The target is the replication initiation protein RepC from Rhizobium, possibly just one domain of it.

Target sequence: MPDDDIVNVSLPLLRSALVHLSQMVPEVFDHWAVFRSSGGLLCRLCYVNPQVYQEAVEVLGQDLAIVALALTAERNADGSVLNPGGYLRELINRRRQGTLRLSRSLFGMASSIRKVH

Starting minibinder: SDEGLTAAELLDKVRERLAANPGASPETVALTEDEIRQIEASSDEDVEASQARFLLRFVKIMEARQ

Modelled complex:
Amino acid sequence: MPDDDIVNVSLPLLRSALVHLSQMVPEVFDHWAVFRSSGGLLCRLCYVNPQVYQEAVEVLGQDLAIVALALTAERNADGSVLNPGGYLRELINRRRQGTLRLSRSLFGMASSIRKVH
Amino acid sequence: SDEGLTAAELLDKVRERLAANPGASPETVALTEDEIRQIEASSDEDVEASQARFLLRFVKIMEARQ
Repeated sequence: MPDDDIVNVSLPLLRSALVHLSQMVPEVFDHWAVFRSSGGLLCRLCYVNPQVYQEAVEVLGQDLAIVALALTAERNADGSVLNPGGYLRELINRRRQGTLRLSRSLFGMASSIRKVH
Repeated sequence: SDEGLTAAELLDKVRERLAANPGASPETVALTEDEIRQIEASSDEDVEASQARFLLRFVKIMEARQ
């Protein structure tokens, strides 16, 4: 029941959550068509083997896979992930185990804009 | 005119060079300042124009890394 991880992921949410990636390549979030087709270039940007991304597409489906890759690129760009290929493999493994929560992670990252003071 | 390349034509040049050269060599994506300005001035409501801007941005990042 709580497994629709992609349903509430929008381009505005991605732009707000993935601030480093948005600063590097802001145009990637202009249109879903651009974003959905960006996998090869994002792999090159964050040093992910395209074969790992292809596995992500097979396991997660296209839309969840490109979101997972964008999150990987963000965490590589902000310095929190030094092994982006390994990070993406871990996201794939969490999906196989039913524990992947990408949208929850994205909302958490974006919530810094709506801080309570 | 040979200066009147559209964003779609510039996008095709960038796509062709990137596909032929996965390492993203700056010399293989030779755009003039006028061509860059044309891409940067294009509307973000046009999917092809946004794609061209994305590819141009990507090329600049790869150049800066080398």

All structures and outcomes here come from computational prediction of the binding interface, not from measurement.

## Round 1: R53N

Q: The reference, meaning the best design so far, is initially the starting minibinder. Its R53, in helix 3, rests against target E27. Is the R53N variant predicted to hold onto the target as well as before?

A: No, it holds on less well, and no reliable bound pose emerges. Asparagine is shorter and neutral, so it probably gives up a helpful positive charge beside an acidic residue.

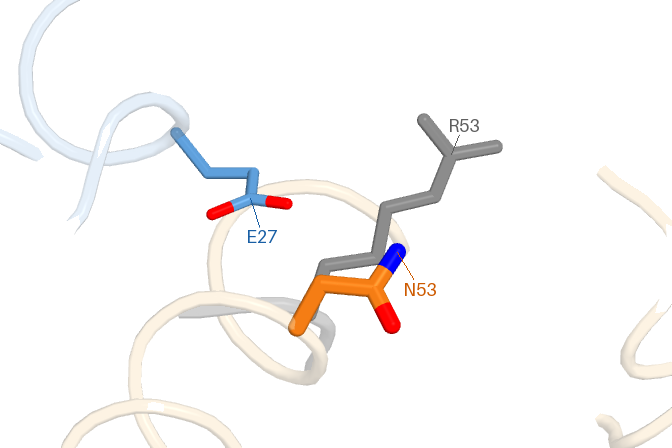
R53N near target E27, with the old side chain gray, the new one orange and target residues blue. The close-ups each come from a single predicted structure, whose polar contacts are dashed; the text counts only contacts that most of the models share.

## Round 2: S50Q

Q: Binder S50, in helix 3, touches and hydrogen-bonds to target D30. Would you expect S50Q to push affinity up or down?

A: Sharply down, by prediction, with no dependable placement on the target. Glutamine can also form hydrogen bonds, so its extra length may be the trouble.

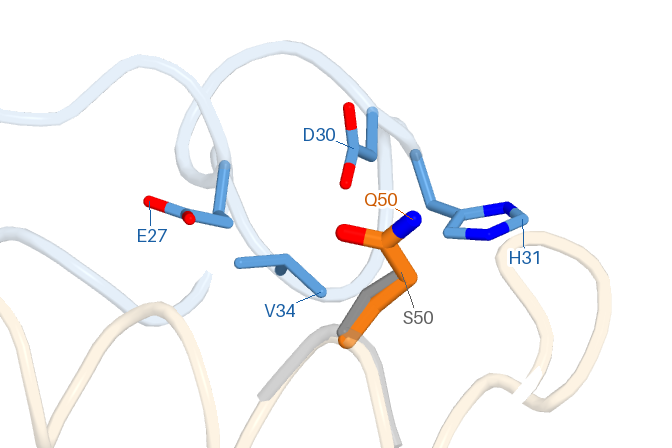
S50Q laid onto the earlier pose, with target E27, D30, H31 and V34.

## Round 3: D46H and F54R

Q: In binder helix 3, D46 grazes target H31, while F54 lies against V25, V28, V34, S38 and L41. Is the D46H and F54R variant predicted to bind worse than the reference?

A: Yes, far worse, and its pose is uncertain. Putting a charge into a mostly hydrophobic patch is the likelier cause, though the two replacements are not tested separately.

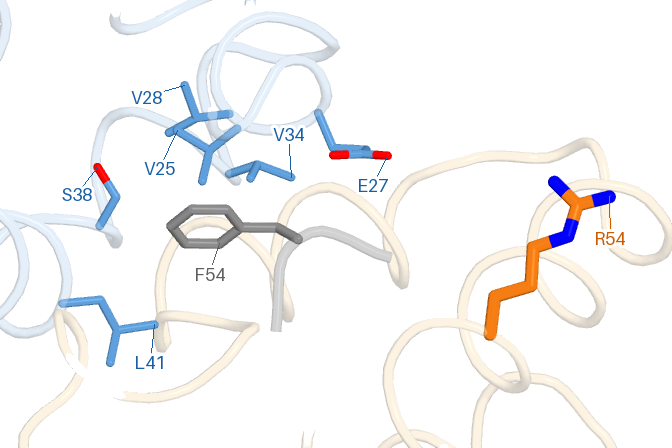
F54R laid onto the earlier pose, with target V25, E27, V28, V34, S38 and L41.

## Round 4: F58Y

Q: Binder F58, in helix 3, sits against target L41, R44 and L45. Does the modelled grip hold up with F58Y?

A: No, it is much weaker, and the binder finds no convincing pose. Tyrosine adds only a hydroxyl, which may lack room or a hydrogen-bond partner beside the two leucines.

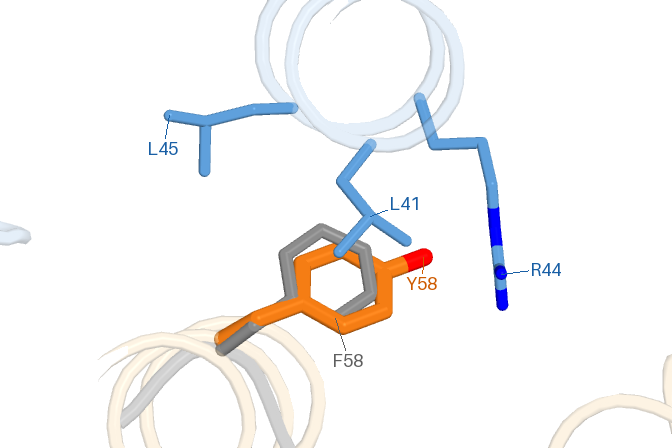
F58Y laid onto the earlier pose, with target L41, R44 and L45.

## Round 5: A24S

Q: Binder A24, in a loop, only brushes target R44. Which way does A24S move predicted affinity?

A: Neither direction, it seems, so the reference stays. S24 makes no consistent contact. Binder P22 loses its backbone hydrogen bond to R44 and binder L55 leaves target L41, suggesting that neither contact is essential.

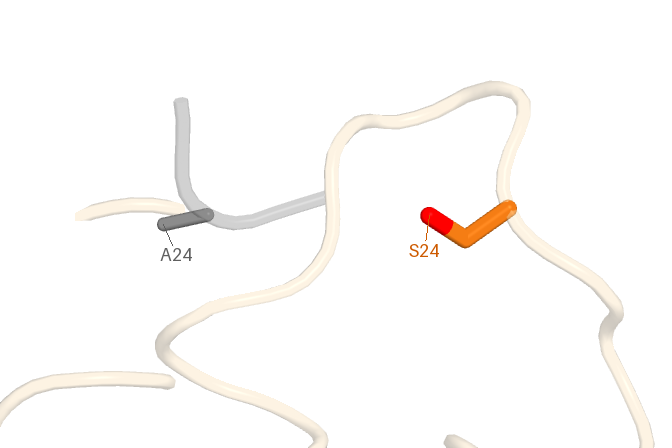
A24S with the old binder laid onto the new pose, and no target residue near enough to draw.

## Round 6: Q51M and F54L

Q: Binder Q51, in helix 3, touches target V34, and F54 covers the patch around V28 and L41. Is binding computed to be worse with Q51M and F54L together?

A: No, it is far better, and this becomes the reference. M51 keeps the V34 contact, and L54 meets target V25, E27, V28 and L41. Binder E35 gains a salt bridge to target R44, while the binder's P22, D44 and L55 lose contacts. Flexible, nonpolar side chains may fit this surface better, but neither replacement can be credited alone.

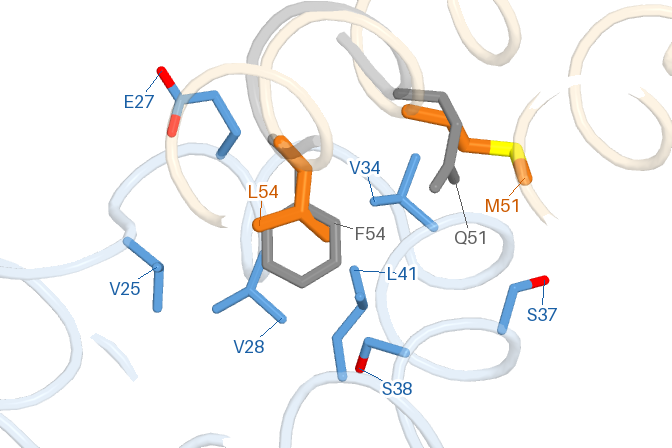
Q51M and F54L, with target V25, E27, V28, V34, S37, S38 and L41.

## Round 7: S50P

Q: Binder S50 still hydrogen-bonds to target D30. Should we expect the S50P variant to hold on as well as the reference?

A: Yes, and it is predicted to do better, so P50 is kept. The proline just skims target V34, while binder M51 reaches S37 and L54 reaches V34. The E35 salt bridge goes, as does the packing of R53 on target E27 and of L54 on V25. The serine's hydrogen bond appears dispensable, and a compact residue may let the helix settle where glutamine would crowd it.

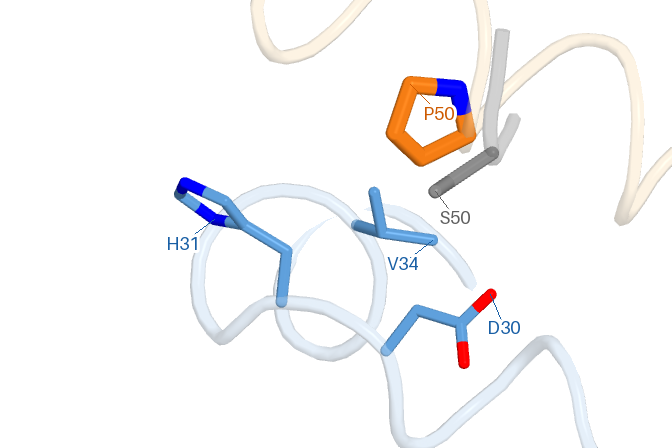
S50P, with target D30, H31 and V34.

## Round 8: R53E

Q: Binder R53 now makes only glancing contact with target E27 and D30. Does R53E raise or lower the expected affinity?

A: It lowers it greatly, leaving no trustworthy pose. Glutamate probably repels both acidic residues. Together with R53N, this suggests that positive charge matters here even when direct contact is light.

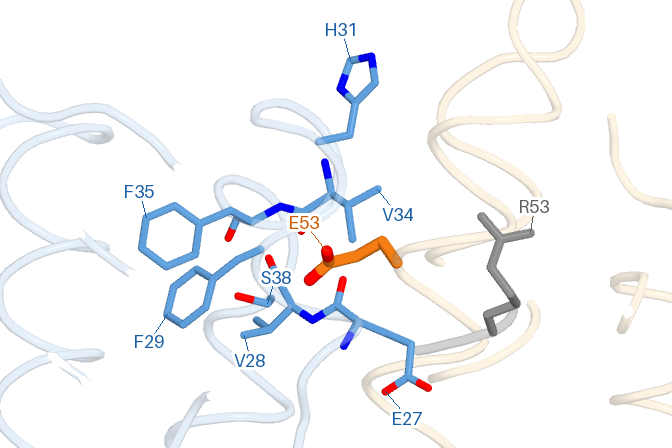
R53E laid onto the earlier pose, with target E27, V28, F29, H31, V34, F35 and S38.

## Round 9: R65Y

Q: Binder R65, near the end of helix 3, lies against target L45 and Y47, hydrogen-bonding to the L45 backbone and to Y47. Is R65Y a worse binder in the prediction?

A: Yes, much worse. Y65 forms no lasting contact, and binder I61 loses target L45. A rigid ring probably cannot reproduce arginine's reach and multiple hydrogen-bond donors.

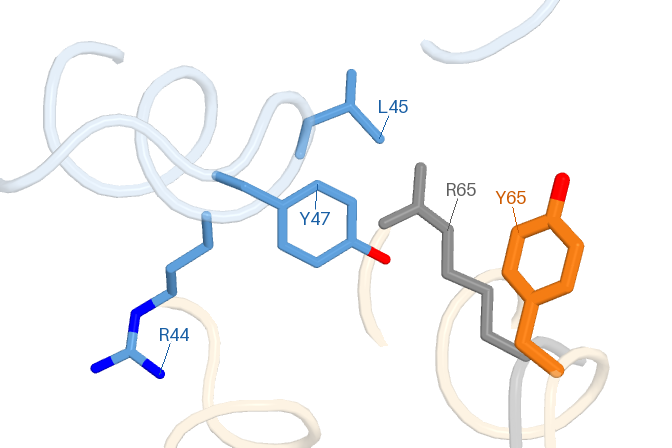
R65Y, with target R44, L45 and Y47.

## Round 10: E35Y

Q: Binder E35, in helix 2, rests on target L41. Is the E35Y variant modelled to hold the target as firmly as before?

A: Yes, more firmly still, and it becomes the reference. Y35 lies against L41 and S37 and hydrogen-bonds to S37, which binder M51 no longer touches. Binder E27 gains a salt bridge to target R44, and binder L31 meets target G40. Tyrosine likely suits this spot by offering a ring to the leucine and a hydroxyl to the serine.

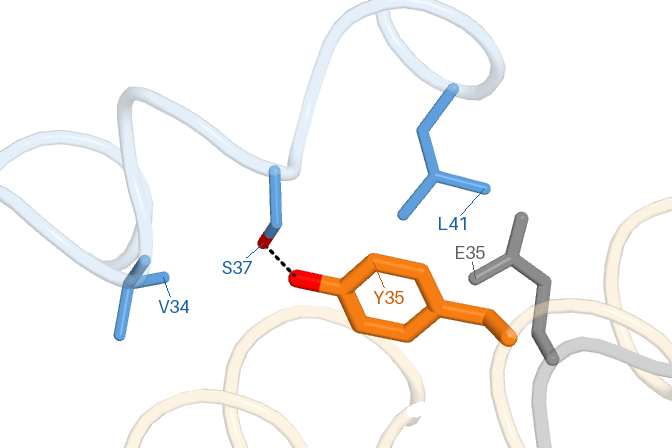
E35Y, with target V34, S37 and L41.

## Round 11: E27R

Q: The binder's own E27, in helix 2, leans on target R44 and forms a salt bridge with it. Does E27R send computed affinity up or down?

A: Neither, it appears. R27 touches target R44 and P50, bringing like charges together, while binder R65 is no longer close to R44. One repulsion may simply take the place of another.

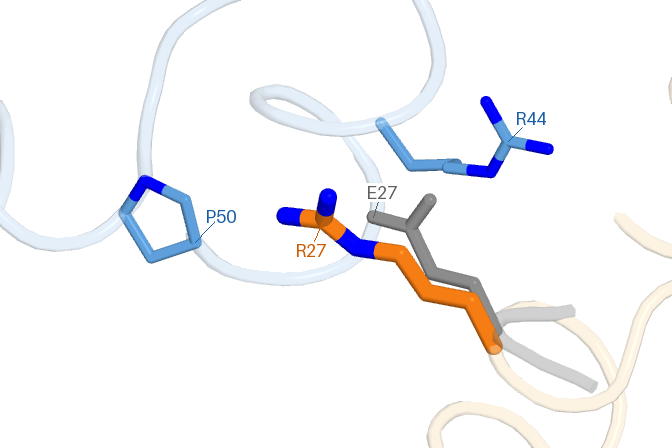
Binder E27R, with target R44 and P50.

## Round 12: E27D

Q: The reference retains binder E27 and its bridge to target R44. Is E27D predicted to bind worse?

A: No, it is about equivalent. The shorter D27 hardly reaches R44, and binder R53 loses a salt bridge that the reference makes to target D30. Neither bridge seems decisive.

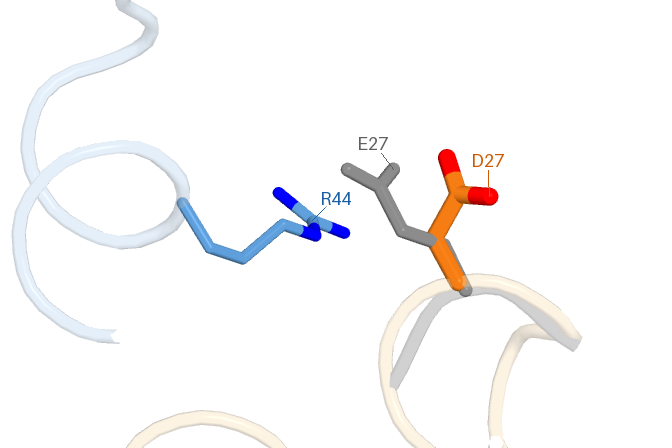
Binder E27D, with target R44.

## Round 13: E27K

Q: With E27K in place of the binder glutamate that pairs with target R44, is the predicted hold as good as before?

A: Yes, about as good. K27 rests on R44, binder S25 and T28 gain hydrogen bonds to it, and binder R65 no longer crowds it. Position 27 tolerates either charge, perhaps because R44 can change partners.

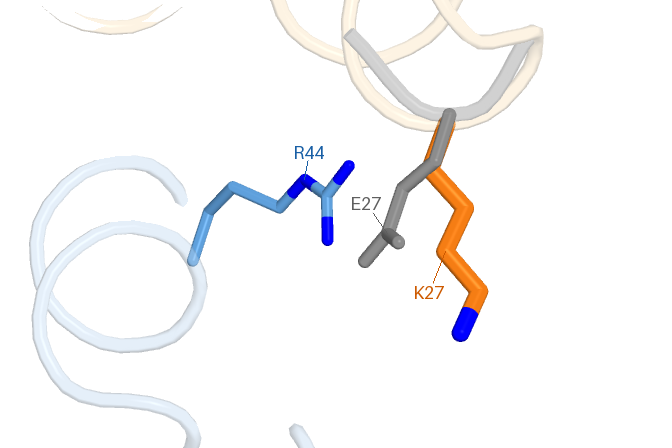
Binder E27K, with target R44.

## Round 14: I39T

Q: Binder I39, in helix 2, has no regular contact with the target. Would you expect I39T to strengthen or weaken binding?

A: Neither, according to the prediction. T39 also stays clear of the target, which likely explains the tolerance. Binder R53 loses its bridge to target D30, with no evident link to the replacement.

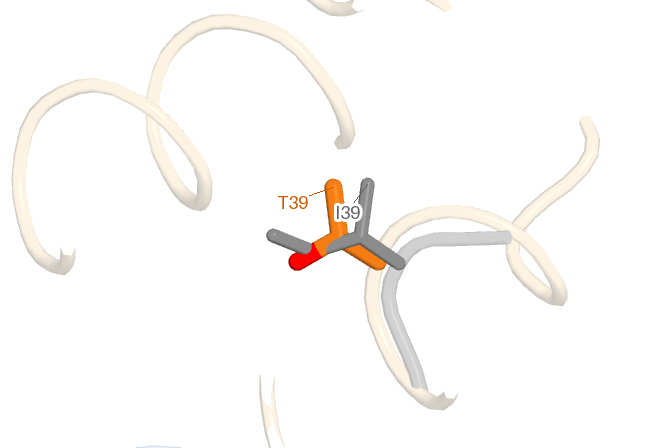
I39T, with no target residue near enough to draw.

## Round 15: V47L

Q: Binder V47, in helix 3, sits against target H31 and A33. Does V47L fall below the reference in modelled binding?

A: No, it is roughly level, so valine stays. L47 touches the same two residues, while binder M51 loses target V34. The extra carbon seems to fit without adding anything useful.

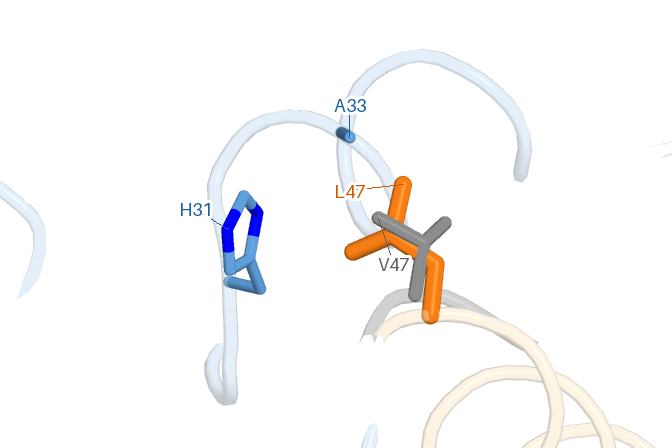
V47L, with target H31 and A33.

## Round 16: R53H and L54N

Q: Binder R53 forms a salt bridge with target D30, and L54 lies against target E27, V28, V34 and L41. Is the R53H and L54N variant expected to hold on as well as the reference?

A: No, its predicted hold is weaker. H53 touches target E27, and N54 hydrogen-bonds to S38. Target R44 trades its bridge with binder E27 for hydrogen bonds to binder S25 and T28. Binder R57 gains target P26, but L55 loses L41. The new polar contacts probably fail to repay the lost charge and hydrophobic packing, though the blame cannot be divided between the replacements.

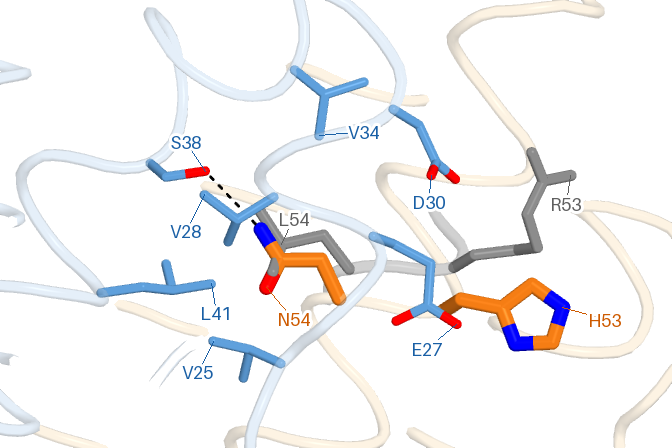
R53H and L54N, with target V25, E27, V28, D30, V34, S38 and L41.

## What this target wants

The best design comes from round 10 and carries E35Y, S50P, Q51M and F54L. It has a confidently modelled interface and is predicted to bind far better than the start.

Final sequence: SDEGLTAAELLDKVRERLAANPGASPETVALTEDYIRQIEASSDEDVEAPMARLLLRFVKIMEARQ

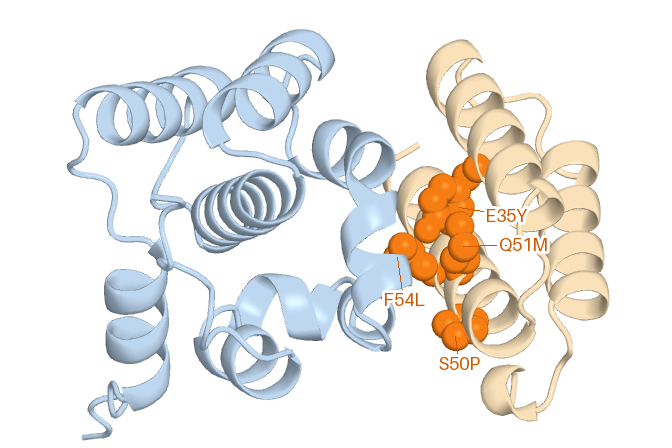
The final complex, target pale blue and binder pale orange, with side chains that differ from the start as orange spheres.

The predictions favor a nonpolar face on binder helix 3, where M51, L54, L55, F58 and I61 cover target M24, V28, V34, L41 and L45. Around it they favor compact proline at 50, tyrosine at 35 against target S37 and L41, and arginine at 65 for hydrogen bonds to L45 and Y47. Positive charge suits the target's acidic E27 and D30, supplied by R53 and the untested R57.

Binder positions 24, 27, 39 and 47 tolerate the replacements tried. The predictions disfavor glutamine at 50, asparagine or glutamate at 53, and tyrosine at 58 or 65. Polar or charged residues at 54 also look best avoided, although that evidence comes only from paired replacements.